Q: The target is a RimJ/RimL family N-acetyltransferase from Parvibacter caecicola: MSSVDERAVALVPCTAEDFEAYYAIRCGKPDIYWMGYTSAPDKDAIRGIFMERLGTVDLAQEGSRKIYMLKAGESTAGWLMLSNLSDGVEVGISLAEDWLGRGLGTEAIRLIKPHAVELGKVVYAQIRDDNVASQRIFLKNGFERTDSYVVKDYPVAGEVKFRRYEYR

The starting nanobody is: EVQLVESGGGLVQPGGSLRLSCAASGFTFNQFYMSWVRQAPGKGLEWVSYIGNRTGYANYADSVKGRFTISRDNSKNTLYLQMNSLRAEDTASYYCARDDDFDFNFDVWGQGTLVTVSS

A model of the two together, with the target as the first chain:
Amino acid sequence: MSSVDERAVALVPCTAEDFEAYYAIRCGKPDIYWMGYTSAPDKDAIRGIFMERLGTVDLAQEGSRKIYMLKAGESTAGWLMLSNLSDGVEVGISLAEDWLGRGLGTEAIRLIKPHAVELGKVVYAQIRDDNVASQRIFLKNGFERTDSYVVKDYPVAGEVKFRRYEYR
Amino acid sequence: EVQLVESGGGLVQPGGSLRLSCAASGFTFNQFYMSWVRQAPGKGLEWVSYIGNRTGYANYADSVKGRFTISRDNSKNTLYLQMNSLRAEDTASYYCARDDDFDFNFDVWGQGTLVTVSS
Repeated sequence: MSSVDERAVALVPCTAEDFEAYYAIRCGKPDIYWMGYTSAPDKDAIRGIFMERLGTVDLAQEGSRKIYMLKAGESTAGWLMLSNLSDGVEVGISLAEDWLGRGLGTEAIRLIKPHAVELGKVVYAQIRDDNVASQRIFLKNGFERTDSYVVKDYPVAGEVKFRRYEYR
Repeated sequence: EVQLVESGGGLVQPGGSLRLSCAASGFTFNQFYMSWVRQAPGKGLEWVSYIGNRTGYANYADSVKGRFTISRDNSKNTLYLQMNSLRAEDTASYYCARDDDFDFNFDVWGQGTLVTVSS
């Protein structure tokens, strides 16, 4: 592996000061493409949602969501989210375009997994069938591919399969 | 099965009001942000409003601020949109949509209800 061990990464519960970095990632090509959108989301609307998911959120309450920033030194390499839902704890990850392909996704999931597991429910991710990189990140962290999936019909991407991966 | 069903659309004169409803089933409604999205004839999708699941925090597109009010009743699994001071440019199919945890990434859609604002 050519790059992962050359940079320390830290997973940090987000603060309000992280919004600009978070929004920049939401506007990047990787986020737009994997989420099936055609344009950047409305900034004020996204800020409102972001401010409800800060690191001070108590994830133990069902229905809660919390954003973590993935820091590589002074840079923001990505963000992750835990959602405490009735069917389990969902993990989401988004890396900034410049940080793709460096093994940081695998390390990010390793770092967030204890926070998800402590909630006492099945931990899962829903991953597009064509997102092989994301699939490998979760498999390396001990998630298992299941037979469950959904098909979503996005405006530009069309029909997209999302496969459920679970960690017991 | 996961389902969203909109109702309350119709023909209304400019300056009039309508109240849209969206009945949700097949999922735990109170755990999701919900949005209204509209599509005017021959145009693309336009986000209108969202409402949060815990605090009821709401936000609106600039084009509807001050005229539209989103609300929800978690005990009835129902989302609402109160539309006041309607204008011809509000003519559209209005869709109820569920957030899939990535903000404005709507993974469940209703079939829509048509609102026509015409004199």

How does it sit?

A: All structures and outcomes here are computed, with no experiment behind them. Numbering runs sequentially along each chain, not by an antibody scheme. The binder's CDR2 lies along the target helix bearing A45, I49 and E52. CDR1 reaches target L85 and S86, while CDR3 forms salt bridges with target R26, R53, R65 and K152.

Q: Take T55N in CDR2 with F104L in CDR3. T55 hydrogen-bonds to target E52; F104 touches target P41, A45 and I46, and its backbone bonds to target Y37. Is binding tighter or looser?

A: Tighter, as predicted, so this becomes the running best. N55 has no stable partner, while L104 settles against target I46 and I49. Leucine may suit those aliphatic neighbours, but neither mutation is isolated.

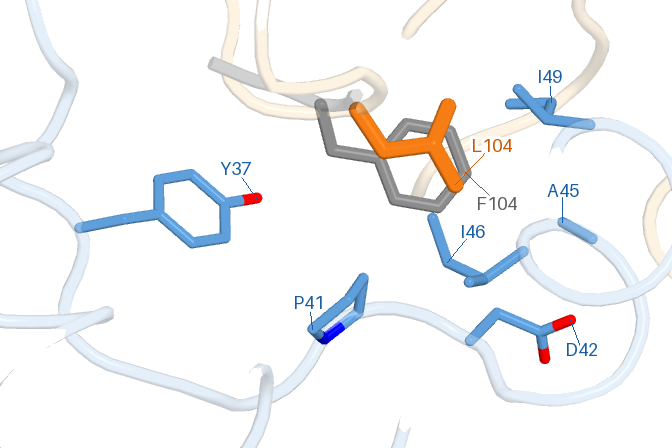
F104L near target Y37, I46 and I49, with the old side chain gray, the new one orange and target residues blue. Each close-up shows one of several predicted models, with close polar atoms joined by dashes; the text goes by what most predictions agree on, which may be fewer bonds.

Q: Y50 in CDR2 rests on target A45 and I49, bonding to their backbones; D100 in CDR3 bonds to target Y154. With Y50N and D100F, is the complex more or less stable?

A: Far less stable in the prediction, with no reliable placement. Losing either the ring or the polar bond could be responsible.

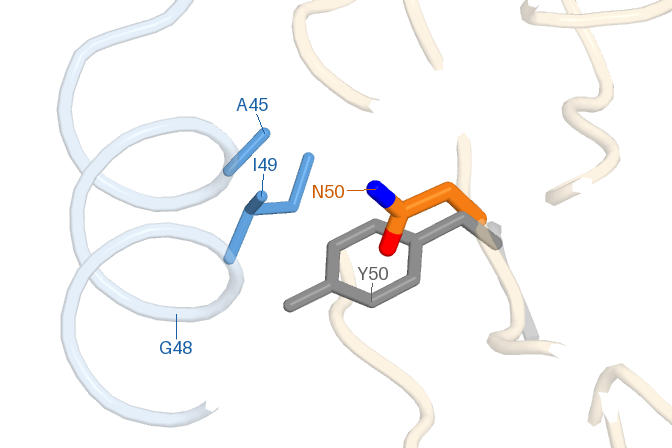
Y50N beside target A45, G48 and I49.

Q: N53 in CDR2 hydrogen-bonds to the backbone of target G63. Is binding lost with N53D?

A: Yes, predicted binding falls sharply, and the pose is uncertain. Aspartate adds charge and cannot donate a hydrogen bond as the amide can, which may matter here.

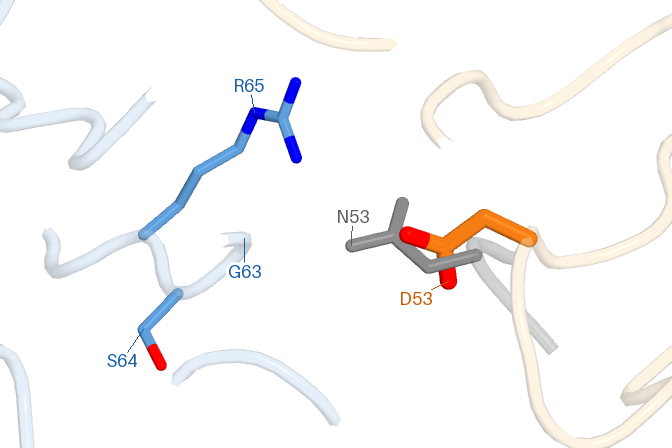
N53D beside target G63, S64 and R65.

Q: R54 in CDR2 grazes target Q61, and V108 in CDR3 has no lasting contact. Is the R54P, V108A mutant a stronger or weaker binder?

A: A weaker one, by prediction. P54 finds no partner and A108 just brushes target D153. The contacts explain little; proline might strain the loop.

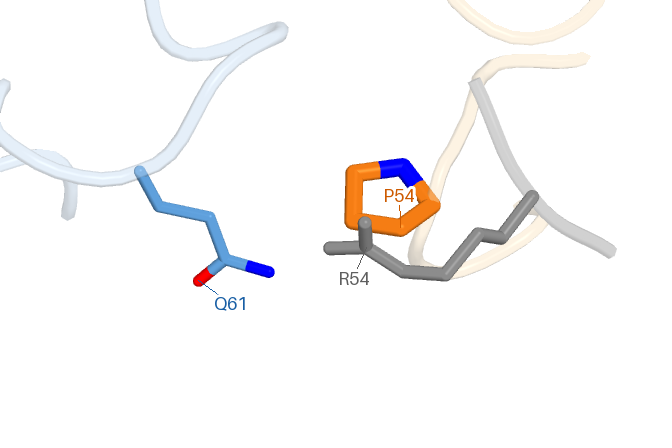
R54P near target Q61.

Q: In CDR1, Q31 bonds to target E62, R65 and S86 and touches target G63 and L85; F32 skims target R65. Do Q31L and F32Y tighten or loosen binding?

A: They are predicted to loosen it. Y32 makes only glancing contacts. L31 keeps the packing and its backbone bond but loses the bonds to target E62 and S86, suggesting the amide is useful.

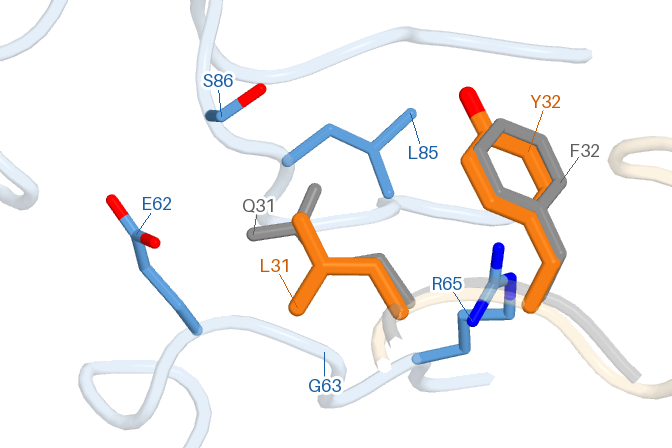
Q31L and F32Y near target E62, R65, L85 and S86.

Q: In CDR3, D103 pairs with target R53, touches target I49 and bonds through its backbone to target R26. N105 rests on target M35 and Y37. What do D103S and N105A do to stability?

A: The modelled complex is much less stable, with no trustworthy pose. Both side chains shrink, so either could be the cause.

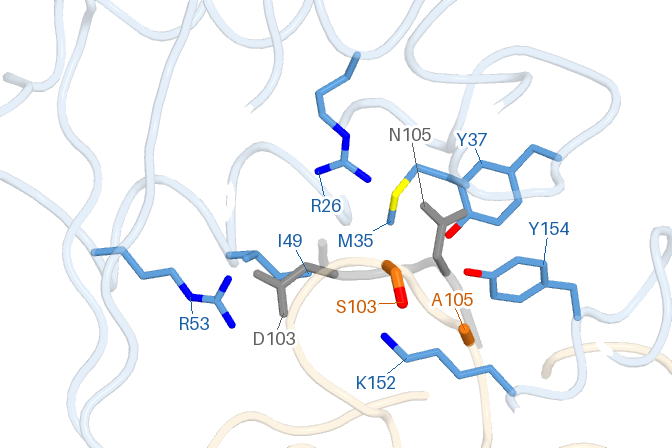
D103S and N105A near target R26, M35, Y37 and R53.

Q: F106 in CDR3 only brushes target Y37, D153 and Y154. Is binding lost with F106I?

A: Yes, predicted binding drops steeply and the placement is doubtful. Such light contacts don't explain that; perhaps the ring supports the loop's shape.

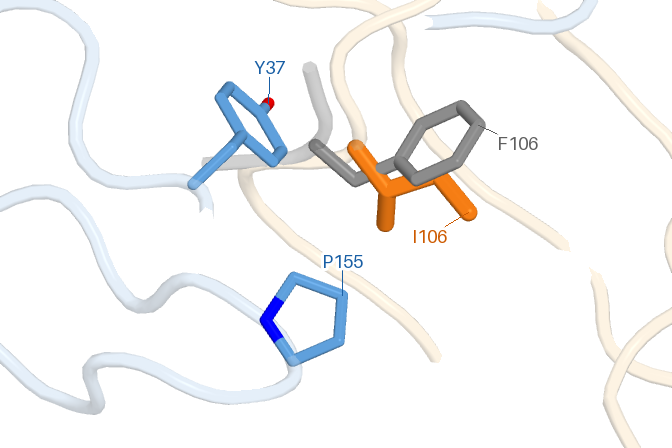
F106I near target Y37 and P155.

Q: Y57 in CDR2 leans on target E52. D101 in CDR3 pairs with target R65 but also presses against target E90. Is the Y57Q, D101H mutant stronger or weaker?

A: Much stronger in the prediction, making it the running best. Q57 scarcely reaches target E52, while H101 bonds to target R65 and touches target L85. Removing the repulsion between two acids plausibly helps, though Y57Q may contribute.

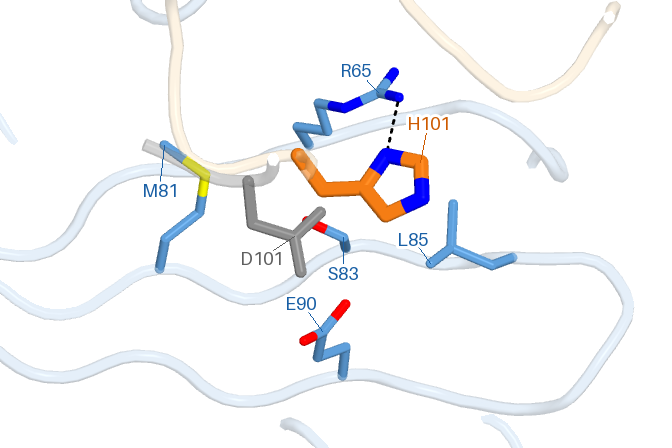
D101H among target R65, L85 and E90.

Q: Y50 now touches and hydrogen-bonds to target I49 and E52. Does Y50N alone bind more tightly or more loosely?

A: More loosely, the model predicts. N50 still touches target I49 but loses both bonds, probably because it lacks tyrosine's reach.

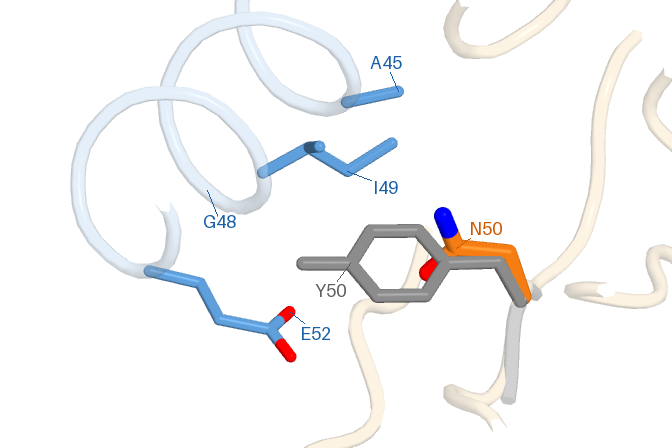
Y50N beside target I49 and E52.

Q: With those Y50 contacts in place, and Q31 bonded to target R65 and S86, would Q31L with Y50G make the complex more or less stable?

A: Far less stable, as computed. G50 loses its hold, L31 touches only target G63, and binder Y33 loses its bonds to target E52 and R53. Stripping two anchoring side chains seems to disturb their surroundings too.

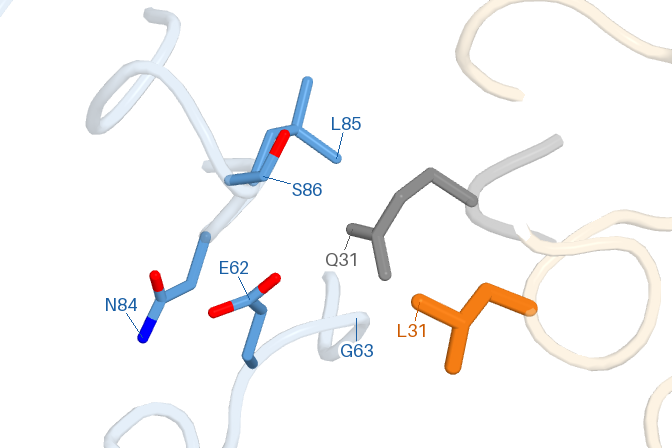
Q31L near target G63, L85 and S86.

Q: R54 currently has no stable partner. Is binding lost with R54L?

A: No, predicted binding improves, and this becomes the running best. L54 lies against target Q61, G63 and S64, and binder N53 regains its bond to target G63. A compact nonpolar side chain apparently settles here better than flexible arginine.

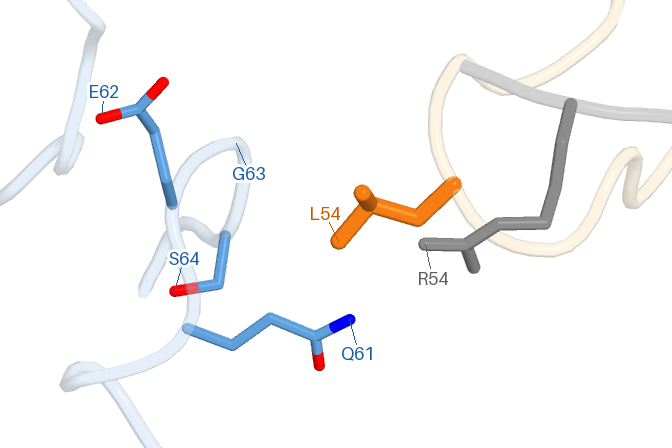
R54L beside target Q61, G63 and S64, with the old binder laid onto the new pose.

Q: Q57 now rests on target E52. Is the Q57L mutant stronger or weaker?

A: Neither; predicted binding is about equal, so Q57 stays. Leucine rests on the same residue, suggesting the amide is dispensable.

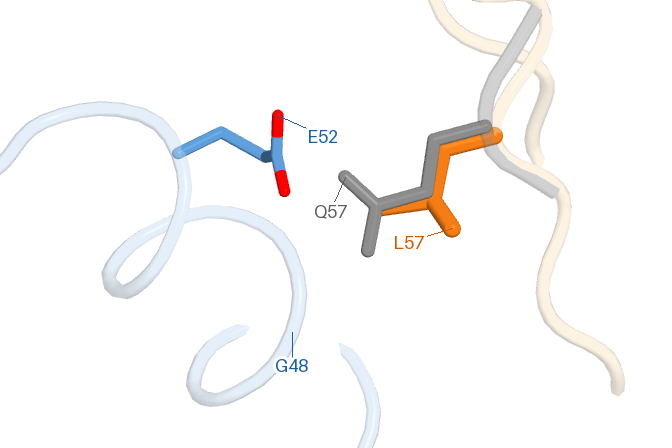
Q57L near target G48 and E52.

Q: In CDR3, N105 touches target M35, while D107 touches target K152 and pairs backbones with target D153. Is binding tighter or looser with N105D and D107N?

A: Looser, by prediction. D105 bonds to target Y154, and N107 keeps the old contacts and adds target Y154. The acid moves away from the target's lysine toward its methionine, which may be a poor trade.

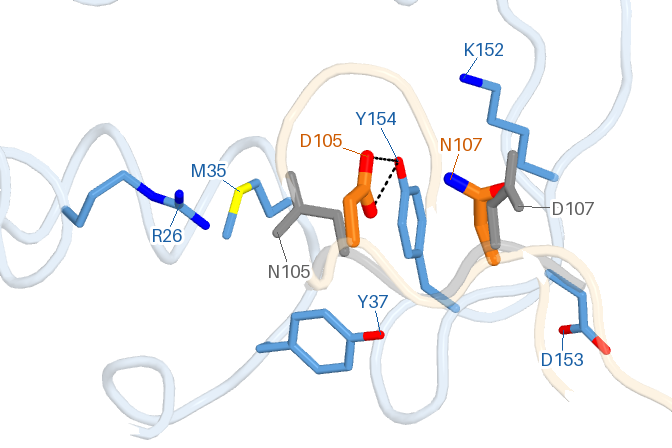
N105D and D107N near target M35, K152, D153 and Y154.

Q: Y50 covers target A45 and I49, bonding to the latter's backbone; D99 in CDR3 grazes target I49. Do Y50Q and D99F raise or lower stability?

A: They lower predicted stability. Both new residues touch target I49, and Q50 bonds to target A45's backbone, but binder N53 and H101 lose their bonds to target R65. Phenylalanine may crowd the site, or glutamine may replace the ring poorly.

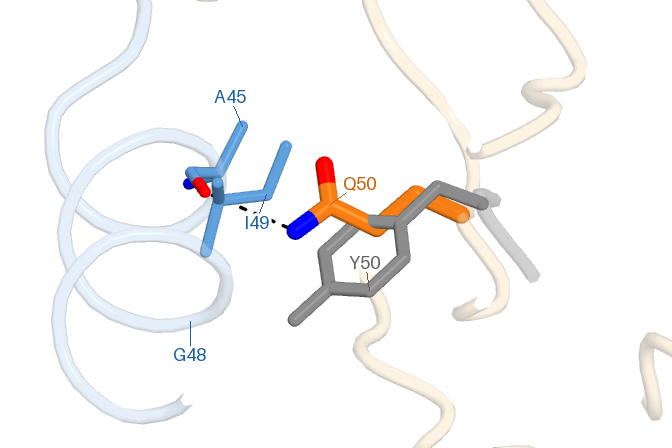
Y50Q beside target A45, G48 and I49.

Q: D103 still pairs with target R53, touches target I49 and bonds through its backbone to target R26. Is binding lost with D103S alone?

A: No, it is predicted to gain, giving a new running best. S103 gives up the salt bridge, keeps the backbone bond and nestles against target I46 and I49. A small neutral residue may suit those isoleucines better. This casts suspicion on N105A in the earlier pairing, although the background differed.

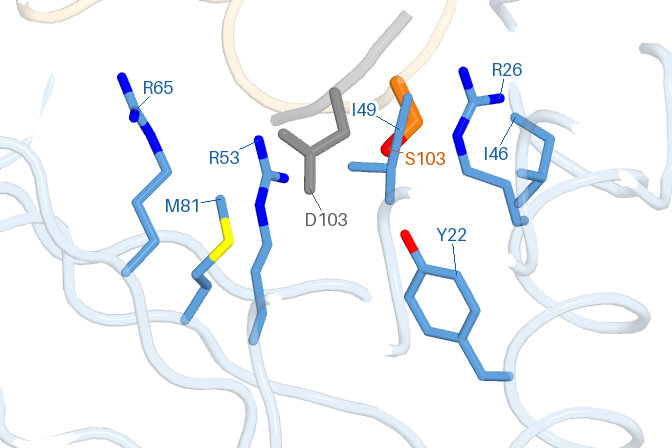
D103S near target R26, I46, I49 and R53.

Q: Q31 bonds to target E62, R65 and S86, and L54 lies on target Q61, G63 and S64. Is the Q31R, L54K mutant stronger or weaker?

A: Far weaker in the prediction, with no dependable pose. Two long, positive side chains may fit badly near target R65, but their effects can't be separated.

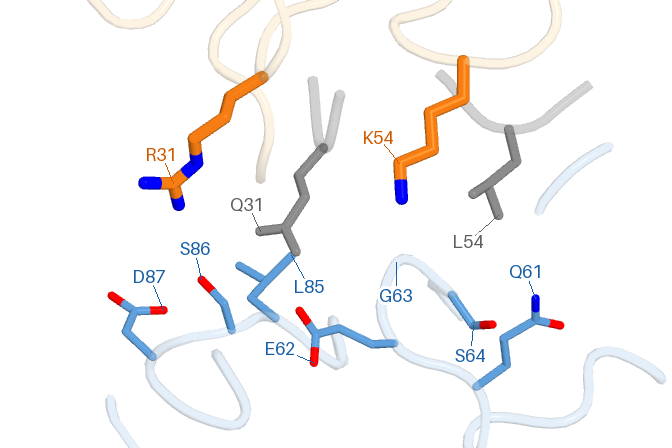
Q31R and L54K near target Q61, E62, G63 and S86.

Q: N53 bonds to target G63's backbone, and F106 touches target M35. Is binding tighter or looser with N53D and F106R?

A: Predicted binding is much looser. D53 forms a salt bridge with target R65, but binder L54 slips off target Q61 and S64, and R106 merely skims target D153, Y154 and P155. Both positions also fared badly when mutated singly, so both may contribute.

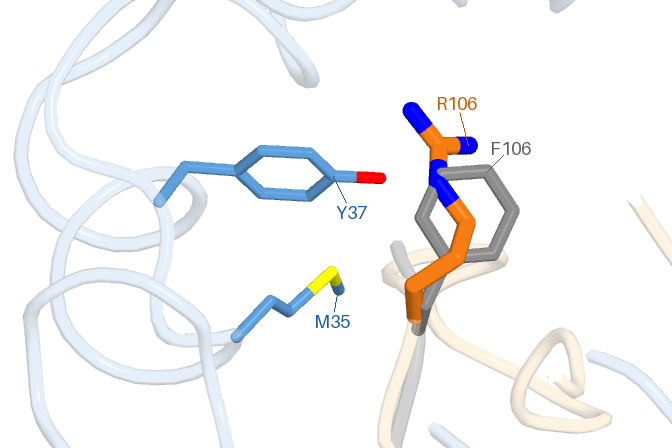
F106R near target M35 and Y37.

Q: Which design is best overall?

A: The one carrying R54L, T55N, Y57Q, D101H, D103S and F104L. It is predicted to bind far better than the start, in a confidently modelled pose: EVQLVESGGGLVQPGGSLRLSCAASGFTFNQFYMSWVRQAPGKGLEWVSYIGNLNGQANYADSVKGRFTISRDNSKNTLYLQMNSLRAEDTASYYCARDDHFSLNFDVWGQGTLVTVSS

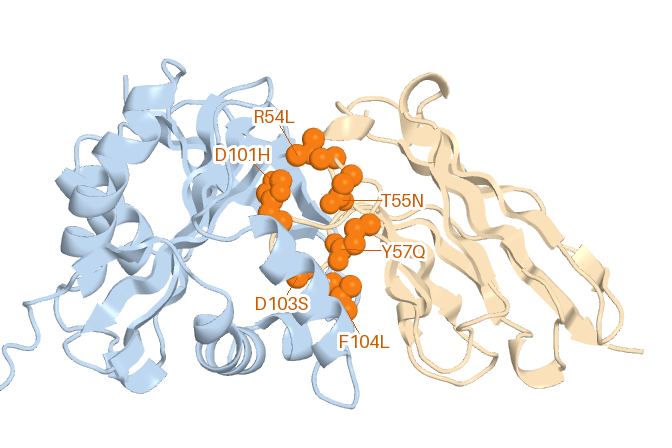
The final complex, target pale blue and binder pale orange, with side chains that differ from the start as orange spheres.

Q: What does this target want from a binder?

A: Around the target's G63 loop, the predictions favor amides at binder positions 31 and 53 and leucine at 54. Along the helix bearing target I49, they favor tyrosine at 50, serine at 103 and, less certainly, leucine at 104. Position 57 accepts glutamine or leucine.

Elsewhere in CDR3 they favor histidine at 101, bonding to both target R65 and E90, and keeping N105 and F106 by target M35 and D107 by target K152. Evidence for 101, 105 and 107 comes only from paired mutations.

They argue against shrinking Y50, replacing F106, putting an acid at 53 and, more tentatively, an acid at 101 or positive charges at 31 and 54 together. On this surface, a salt bridge alone does not ensure better predicted binding; close packing and neutral hydrogen bonds often fare better.